User: What surface does this 90-residue minibinder cover on its target, a DUF4238 domain-containing protein from Enterobacteriaceae?

Target sequence: MSHIDLLLKKGWYLLETRPERPFYVSDNPVVLKNSNDFGPYGNLGLAVRGIQIYLPLSSTLMLAMYCPSIREQMVRQKQHLQHLLARAPHLIPRHIRPFERLEHIRRYTDYLLMPLTPEHVTHYNSLQVEFAEQYVFCGEKDFSLVERMLADSERYRTGPRFTF

Starting binder: MKKIDEDEEELLDLMAELFGVEHVYPIRPDDDTHREIKRISYKAAIAFAKILLEAVKLVPLSDDYIEEIKEKIRDFEDLIEELIKELKKK

Predicted structure:
Amino acid sequence: MSHIDLLLKKGWYLLETRPERPFYVSDNPVVLKNSNDFGPYGNLGLAVRGIQIYLPLSSTLMLAMYCPSIREQMVRQKQHLQHLLARAPHLIPRHIRPFERLEHIRRYTDYLLMPLTPEHVTHYNSLQVEFAEQYVFCGEKDFSLVERMLADSERYRTGPRFTF
Amino acid sequence: MKKIDEDEEELLDLMAELFGVEHVYPIRPDDDTHREIKRISYKAAIAFAKILLEAVKLVPLSDDYIEEIKEKIRDFEDLIEELIKELKKK
């Protein structure tokens, strides 16, 4: 299976941040993440289940490619919330905003632009630092995240993430 | 803060023009011991950008976003090609 075919199987999304909390862009800008634990030999590859691929396009826009299982999960969540709203709305926890959740799912399933929380931006910026070869760039002069990560590098040793 | 040399300043000007990022943090020393690793990573980034350009033609995004994504991927390809050229001069 070609690399193009593997990428086309992913869900493609655009992620957005506010200009005052910009994305980092590094000199190795395609970054990989997997939330699944596959043991010590790797969980990073285009065909690996649960793989997430990110490419910043500007200081405020990022391309994301997700495993198709994420879309399937969103469809199931939509159906469950619609069922509860119709039959048993009192069972929805009070901290859940069901119409806001359904709108988030709609944006996801309709491939719409997705605004990010500050915590998500920090996470994606940490990936750019992790994958950088020499340089990290930013629209704002705030590299405190880089400084914290470099200070803590010994604590994050899980093996190299280099492509060789 | 570390002083930016002339080559880094030219790179920063390009990044600001293409991506709107005006500041740089060099996270590694620029030495020969990492030259081959950087070269391999930059070549992989170019190859991935070419694959992305072909794939983006077929994804279910609005046409306005598709054209913007294509342009930014091409801009990234040009940047990385320039980084590869700079490595060869050394």

Advisor: The binder's short strand pairs with the target around Val136 and Cys138, while its first helix covers target Tyr135 and Phe137. Its second helix runs from target Glu133 to a hydrophobic patch around Leu7, Leu8 and Trp12, and its third reaches target Leu14 and Leu57. Nothing here has been made or assayed; all structures and binding effects are predictions.

User: True or false: the binder with p.Ser41Ile and the starting design bind about equally?

Advisor: False; the variant is predicted to bind worse. Ser41, in the second helix, hydrogen-bonds to target Glu133. Isoleucine has no hydroxyl and finds no lasting contact, which suggests this spot suits a small polar residue. The starting design remains the incumbent, the best so far, on which each new design is built.

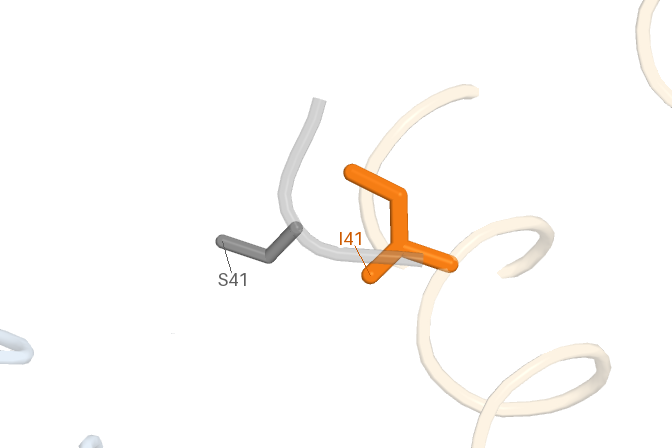
The p.Ser41Ile site, old binder overlaid on the new pose, with the old side chain gray and the new orange; target residues, blue in close-ups, are too distant to appear. Only one of the repeated predictions is pictured each time, with dashes for its possible hydrogen bonds; some don't hold up in repeat predictions, and the text doesn't count them.

User: What is the verdict on p.Val21Gln + p.Glu22Tyr + p.His23Tyr + p.Leu61Lys?

Advisor: Unfavourable; predicted binding goes down. Loop residue Val21 nestles among target Ser59, Phe137, Cys138 and Gly139, whereas glutamine only grazes Gly139. Tyr22 reaches into that area but loses Glu22's backbone hydrogen bond to target Cys138. Tyr23 largely keeps the histidine's contacts, and Lys61 drops leucine's faint touch on target Trp12. No single mutation can be blamed.

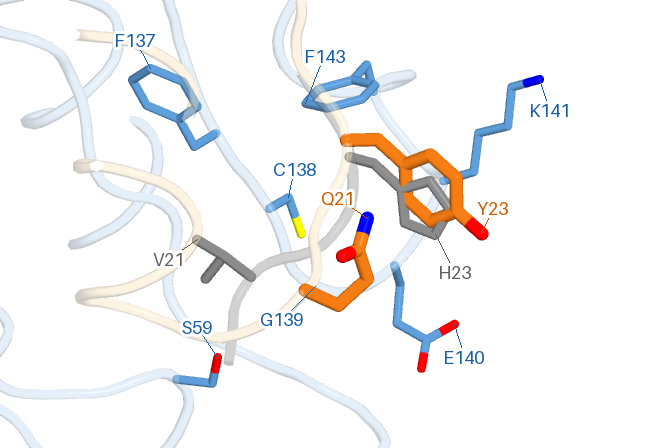
Mutations p.His23Tyr and p.Val21Gln, with target Ser59 and Phe137 through Lys141, plus Phe143.

User: Does p.Glu22Pro damage binding?

Advisor: It does; modelled binding suffers. The backbone hydrogen bond to target Cys138 disappears, as does the one between binder Phe19 and target Ser59. Proline lacks an amide hydrogen and stiffens the loop, but tyrosine loses the Cys138 bond too, so the local backbone may simply be easy to disturb.

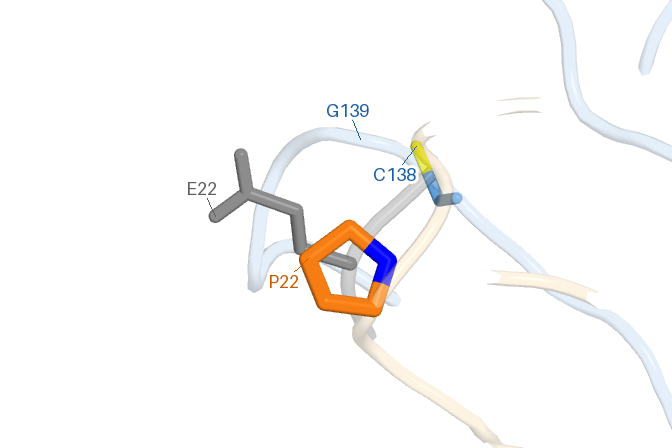
Mutation p.Glu22Pro beside target Cys138 and Gly139.

User: Would p.Phe19Asn + p.Asp30Glu + p.Leu61Ile + p.Tyr65Ser help or hurt?

Advisor: Hurt, and badly, according to the prediction. The design removes the Phe19 ring from target Leu57 and the Tyr65 ring from target Leu14, while the loop residues Asp30 and Leu61 are only marginal contacts. Losing aromatic cover is a plausible cause, but no reliable bound arrangement emerges, so the new contacts are unknown.

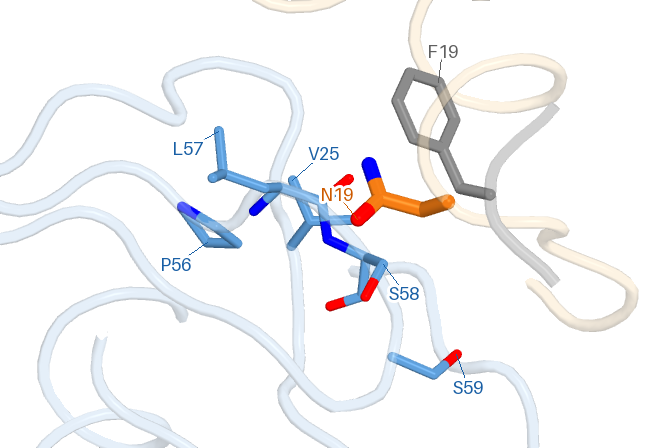
Mutation p.Phe19Asn, with target Val25 and Pro56 through Ser59.

User: Does p.Ala49Phe improve recognition of the target?

Advisor: Yes, predicted recognition improves greatly. Ala49, in the second helix, makes no lasting contact, whereas phenylalanine reaches target Val30 and Leu55. The ring probably fills a hydrophobic space that a methyl group leaves empty. This design becomes the incumbent.

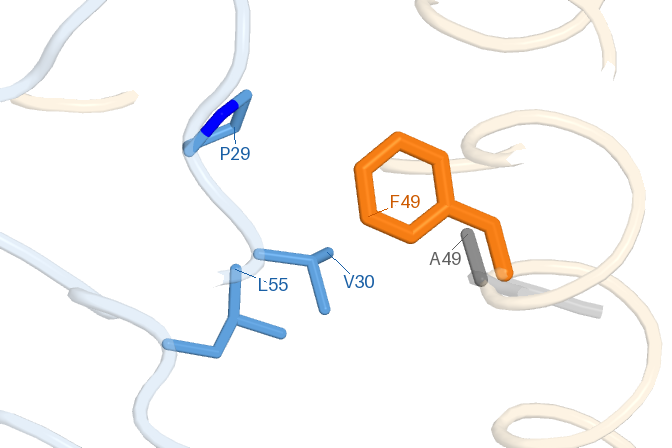
Mutation p.Ala49Phe with target Pro29, Val30 and Leu55.

User: How would p.Lys72Ser change the interaction?

Advisor: It likely wouldn't; predicted binding is about the same. Lys72, in the third helix, rests against target Leu57. Serine keeps that contact and adds a hydrogen bond to the leucine's backbone, so the long charged side chain seems dispensable. The incumbent stays, with Lys72.

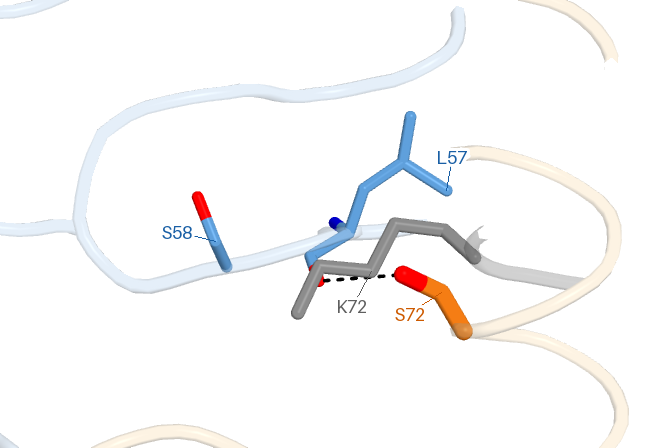
Mutation p.Lys72Ser near target Leu57 and Ser58.

User: True or false: p.Arg28His + p.Ala45Asn + p.Leu61Arg + p.Lys72Ser binds about as well as the incumbent?

Advisor: False; it is predicted to bind better. His28 gives up arginine's hydrogen bonds to the target backbone at Ala132, Glu133 and Tyr156, and lies against Glu133 and Gln134. Asn45 hydrogen-bonds to target Asn28, where alanine makes no lasting contact. Arg61 bonds to the backbone of target Trp12 and leans on Tyr111, while Ser72 stays against target Leu57.

The new polar contacts may explain the gain, though neither is isolated here. All four mutations join Phe49 in the new incumbent.

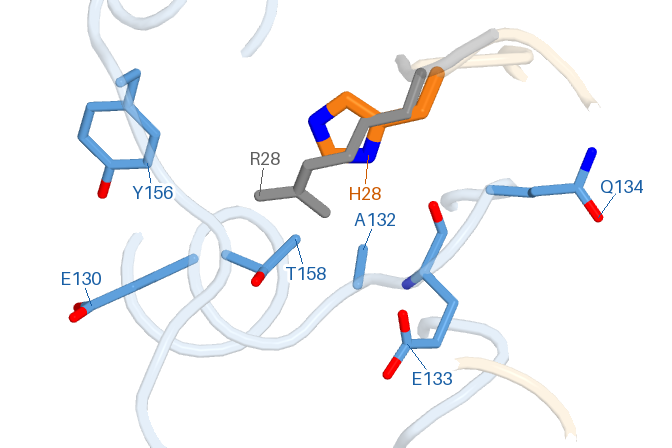
Mutation p.Arg28His, with target residues including Ala132, Glu133, Gln134 and Tyr156.

User: What verdict would you give p.Glu8Gln + p.Ile27Val + p.Phe49Leu + p.Glu54Asp?

Advisor: Unfavourable; computed binding falls. Gln8 still touches target Tyr135 but loses glutamate's hydrogen bond. Val27, shorter than isoleucine, keeps its backbone bond to target Gln134 and its contact with Val136, yet no longer reaches Ala132, Val146 or Leu150. Leu49 and Asp54 keep their predecessors' partners. These conservative trims may add up, but their shares cannot be separated.

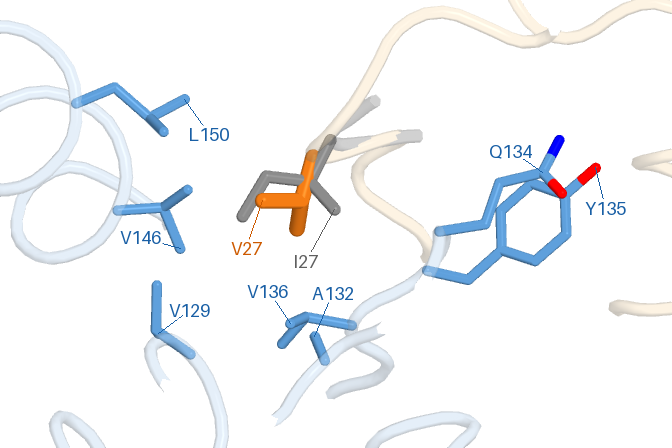
Mutation p.Ile27Val, with target residues including Ala132, Gln134, Val136, Val146 and Leu150.

User: Assess whether p.Lys38Glu damages binding.

Advisor: It does; predicted binding weakens. Lys38, in the second helix, lies along target Glu133 and Gln134 and hydrogen-bonds to the latter. Glutamate hardly reaches either. Losing that bond and placing a negative charge near Glu133 could both contribute.

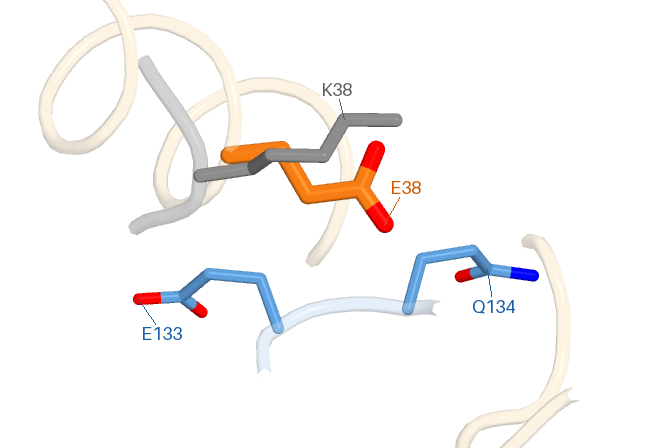
Mutation p.Lys38Glu facing target Glu133 and Gln134.

User: Would p.Phe19Val help or hurt?

Advisor: It is predicted to hurt a great deal. In the incumbent, Phe19 of the first helix spans target Val25, Pro56 and Leu57, and its backbone bonds to Ser59. Valine retains only the Val25 contact. Being hydrophobic is apparently not enough; the site seems to need the ring's size and reach.

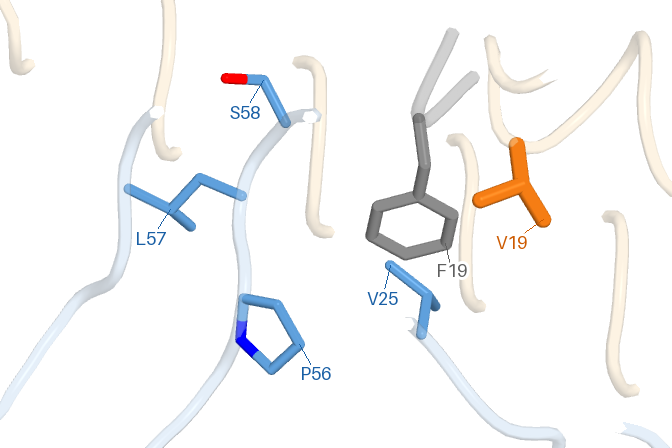
Mutation p.Phe19Val, with target Val25, Pro56, Leu57 and Ser58.

User: Does p.Arg61Phe confer better recognition?

Advisor: No, modelled recognition worsens. Phenylalanine spreads over target Trp12, Tyr13, Leu14, Leu63 and Tyr111, but cannot make arginine's hydrogen bond to the Trp12 backbone. That bond may be worth more to this binder loop than broader hydrophobic contact.

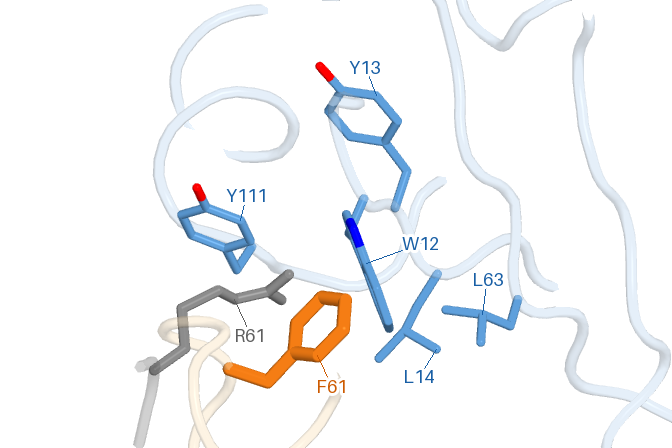
Mutation p.Arg61Phe, old binder overlaid on the new pose, with target Trp12, Tyr13, Leu14, Leu63 and Tyr111.

User: How would p.His23Trp + p.Ile27His + p.Ala44Tyr + p.Ala55Ile change the interaction?

Advisor: It would weaken it sharply, in the prediction. The binder shifts position, and Trp23 makes its backbone bond with target Val136, where histidine pairs with Cys138. His27 leaves isoleucine's hydrophobic niche. In the second helix, Tyr44 finds no lasting partner, and Ile55 loses alanine's contacts with target Leu7, Leu8 and Trp12. The added bulk may prevent the original fit, though the culprit is unclear.

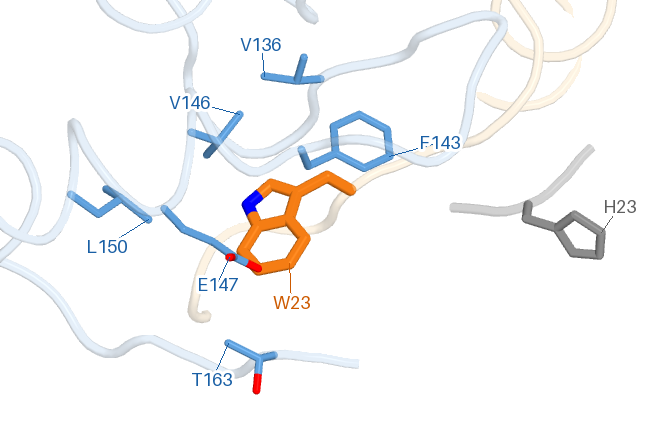
Mutation p.His23Trp, old binder overlaid on the new pose, with target residues including Val136, Phe143 and Val146.

User: True or false: the p.Ile37Met variant and the incumbent bind about equally?

Advisor: False; the variant is expected to bind worse. Ile37, in the second helix, only brushes target Glu133 and Arg161, and methionine holds no contact. Some first-helix contacts rearrange, but they do so with neutral p.Lys72Ser too, so the contacts don't explain this loss.

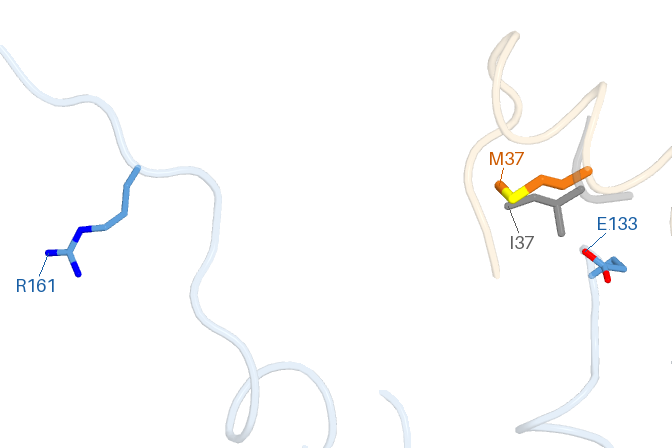
Mutation p.Ile37Met with target Glu133 and Arg161.

User: What is the verdict on p.Arg61Lys?

Advisor: Unfavourable; predicted binding drops. Lysine keeps the positive charge but loses both the bond to the target's Trp12 backbone and the contact with Tyr111. Together with the phenylalanine result, this suggests that arginine's flat, hydrogen-bonding guanidinium group is what suits the site.

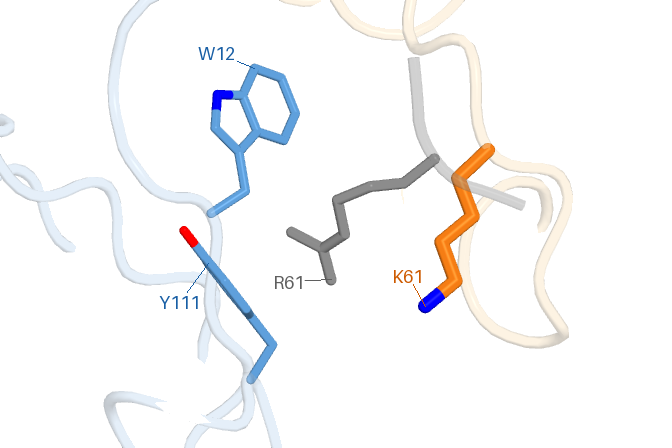
Mutation p.Arg61Lys near target Trp12 and Tyr111.

User: Does p.Phe19His + p.Glu22Tyr + p.Lys38Pro + p.Glu54Tyr damage binding?

Advisor: It does; computed binding suffers severely. The binder settles differently. His19 touches target Val25 and bonds to the Pro56 backbone, but loses Leu57 and Ser59. Tyr22 gives up the backbone bond to target Cys138, Pro38 loses target Glu133 and Gln134, and Tyr54 loses target Ile4. Proline may also distort the second helix, so several causes are plausible.

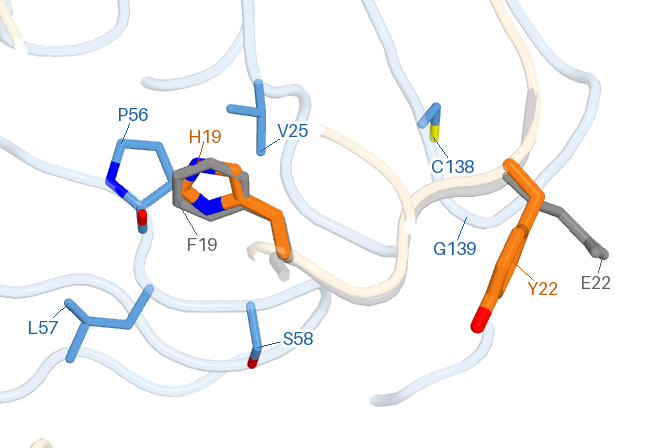
Mutations p.Phe19His and p.Glu22Tyr, with target residues including Val25, Pro56, Leu57 and Cys138.

User: Would p.Glu8Asn + p.Val21Met + p.Glu22Ile + p.Ala55Leu help or hurt?

Advisor: Hurt; the predicted loss is large. Asn8 keeps the hydrogen bond to target Tyr135, Met21 trades target Gly139 for Val25, and Leu55 keeps alanine's partners. Ile22, like the other replacements there, loses the backbone bond to target Cys138. Crowding at positions 21 and 55 is possible, but the contacts don't fully account for so large a drop.

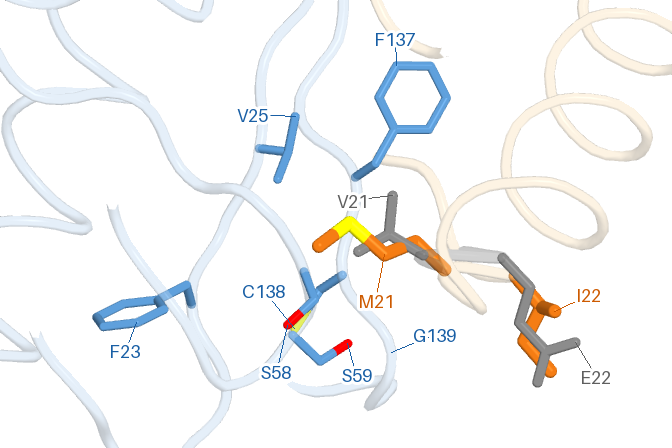
Mutations p.Val21Met and p.Glu22Ile, with target residues including Val25, Ser59, Phe137, Cys138 and Gly139.

User: Does p.Pro26Ala improve recognition?

Advisor: No, predicted recognition declines. Alanine, like proline, touches target Tyr135 from the binder's strand, but the backbone bond between binder Phe19 and target Ser59 is lost. Proline's rigidity may help hold this region in shape. The incumbent stands.

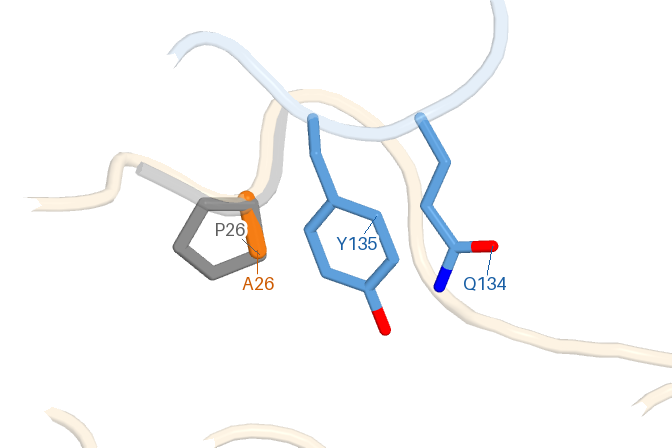
Mutation p.Pro26Ala beside target Gln134 and Tyr135.

User: Which design is best overall?

Advisor: The one carrying p.Arg28His + p.Ala45Asn + p.Ala49Phe + p.Leu61Arg + p.Lys72Ser. It is predicted to bind far better than the start, with a confidently modelled interface.

Final binder: MKKIDEDEEELLDLMAELFGVEHVYPIHPDDDTHREIKRISYKANIAFFKILLEAVKLVPRSDDYIEEIKESIRDFEDLIEELIKELKKK

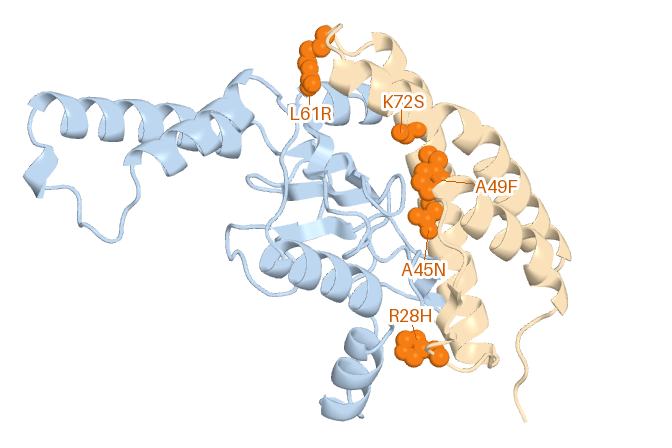
The final complex, target pale blue and binder pale orange, with side chains that differ from the start as orange spheres.

User: What does this target want from a binder?

Advisor: The predictions favor large aromatic side chains at two hydrophobic sites: binder Phe19 against target Val25, Pro56 and Leu57, and binder Phe49 against target Val30 and Leu55. They also favor preserving binder Val21 through Ile27, which pairs with the target backbone at Gln134, Val136 and Cys138, and especially Glu22 and Pro26.

Among polar contacts, they favor a small hydroxyl at binder position 41 for target Glu133, lysine at 38 for target Gln134, and arginine at 61 for the target's Trp12 backbone. Asn45, Ile27 and a small Ala55 look useful, though the evidence comes only from combined mutations. Position 72 accepts lysine or serine.

The predictions argue against shrinking Phe19, disturbing the loop before the strand, putting an acid at 38, replacing Ile37 with methionine, or trading these hydrogen bonds for hydrophobic bulk.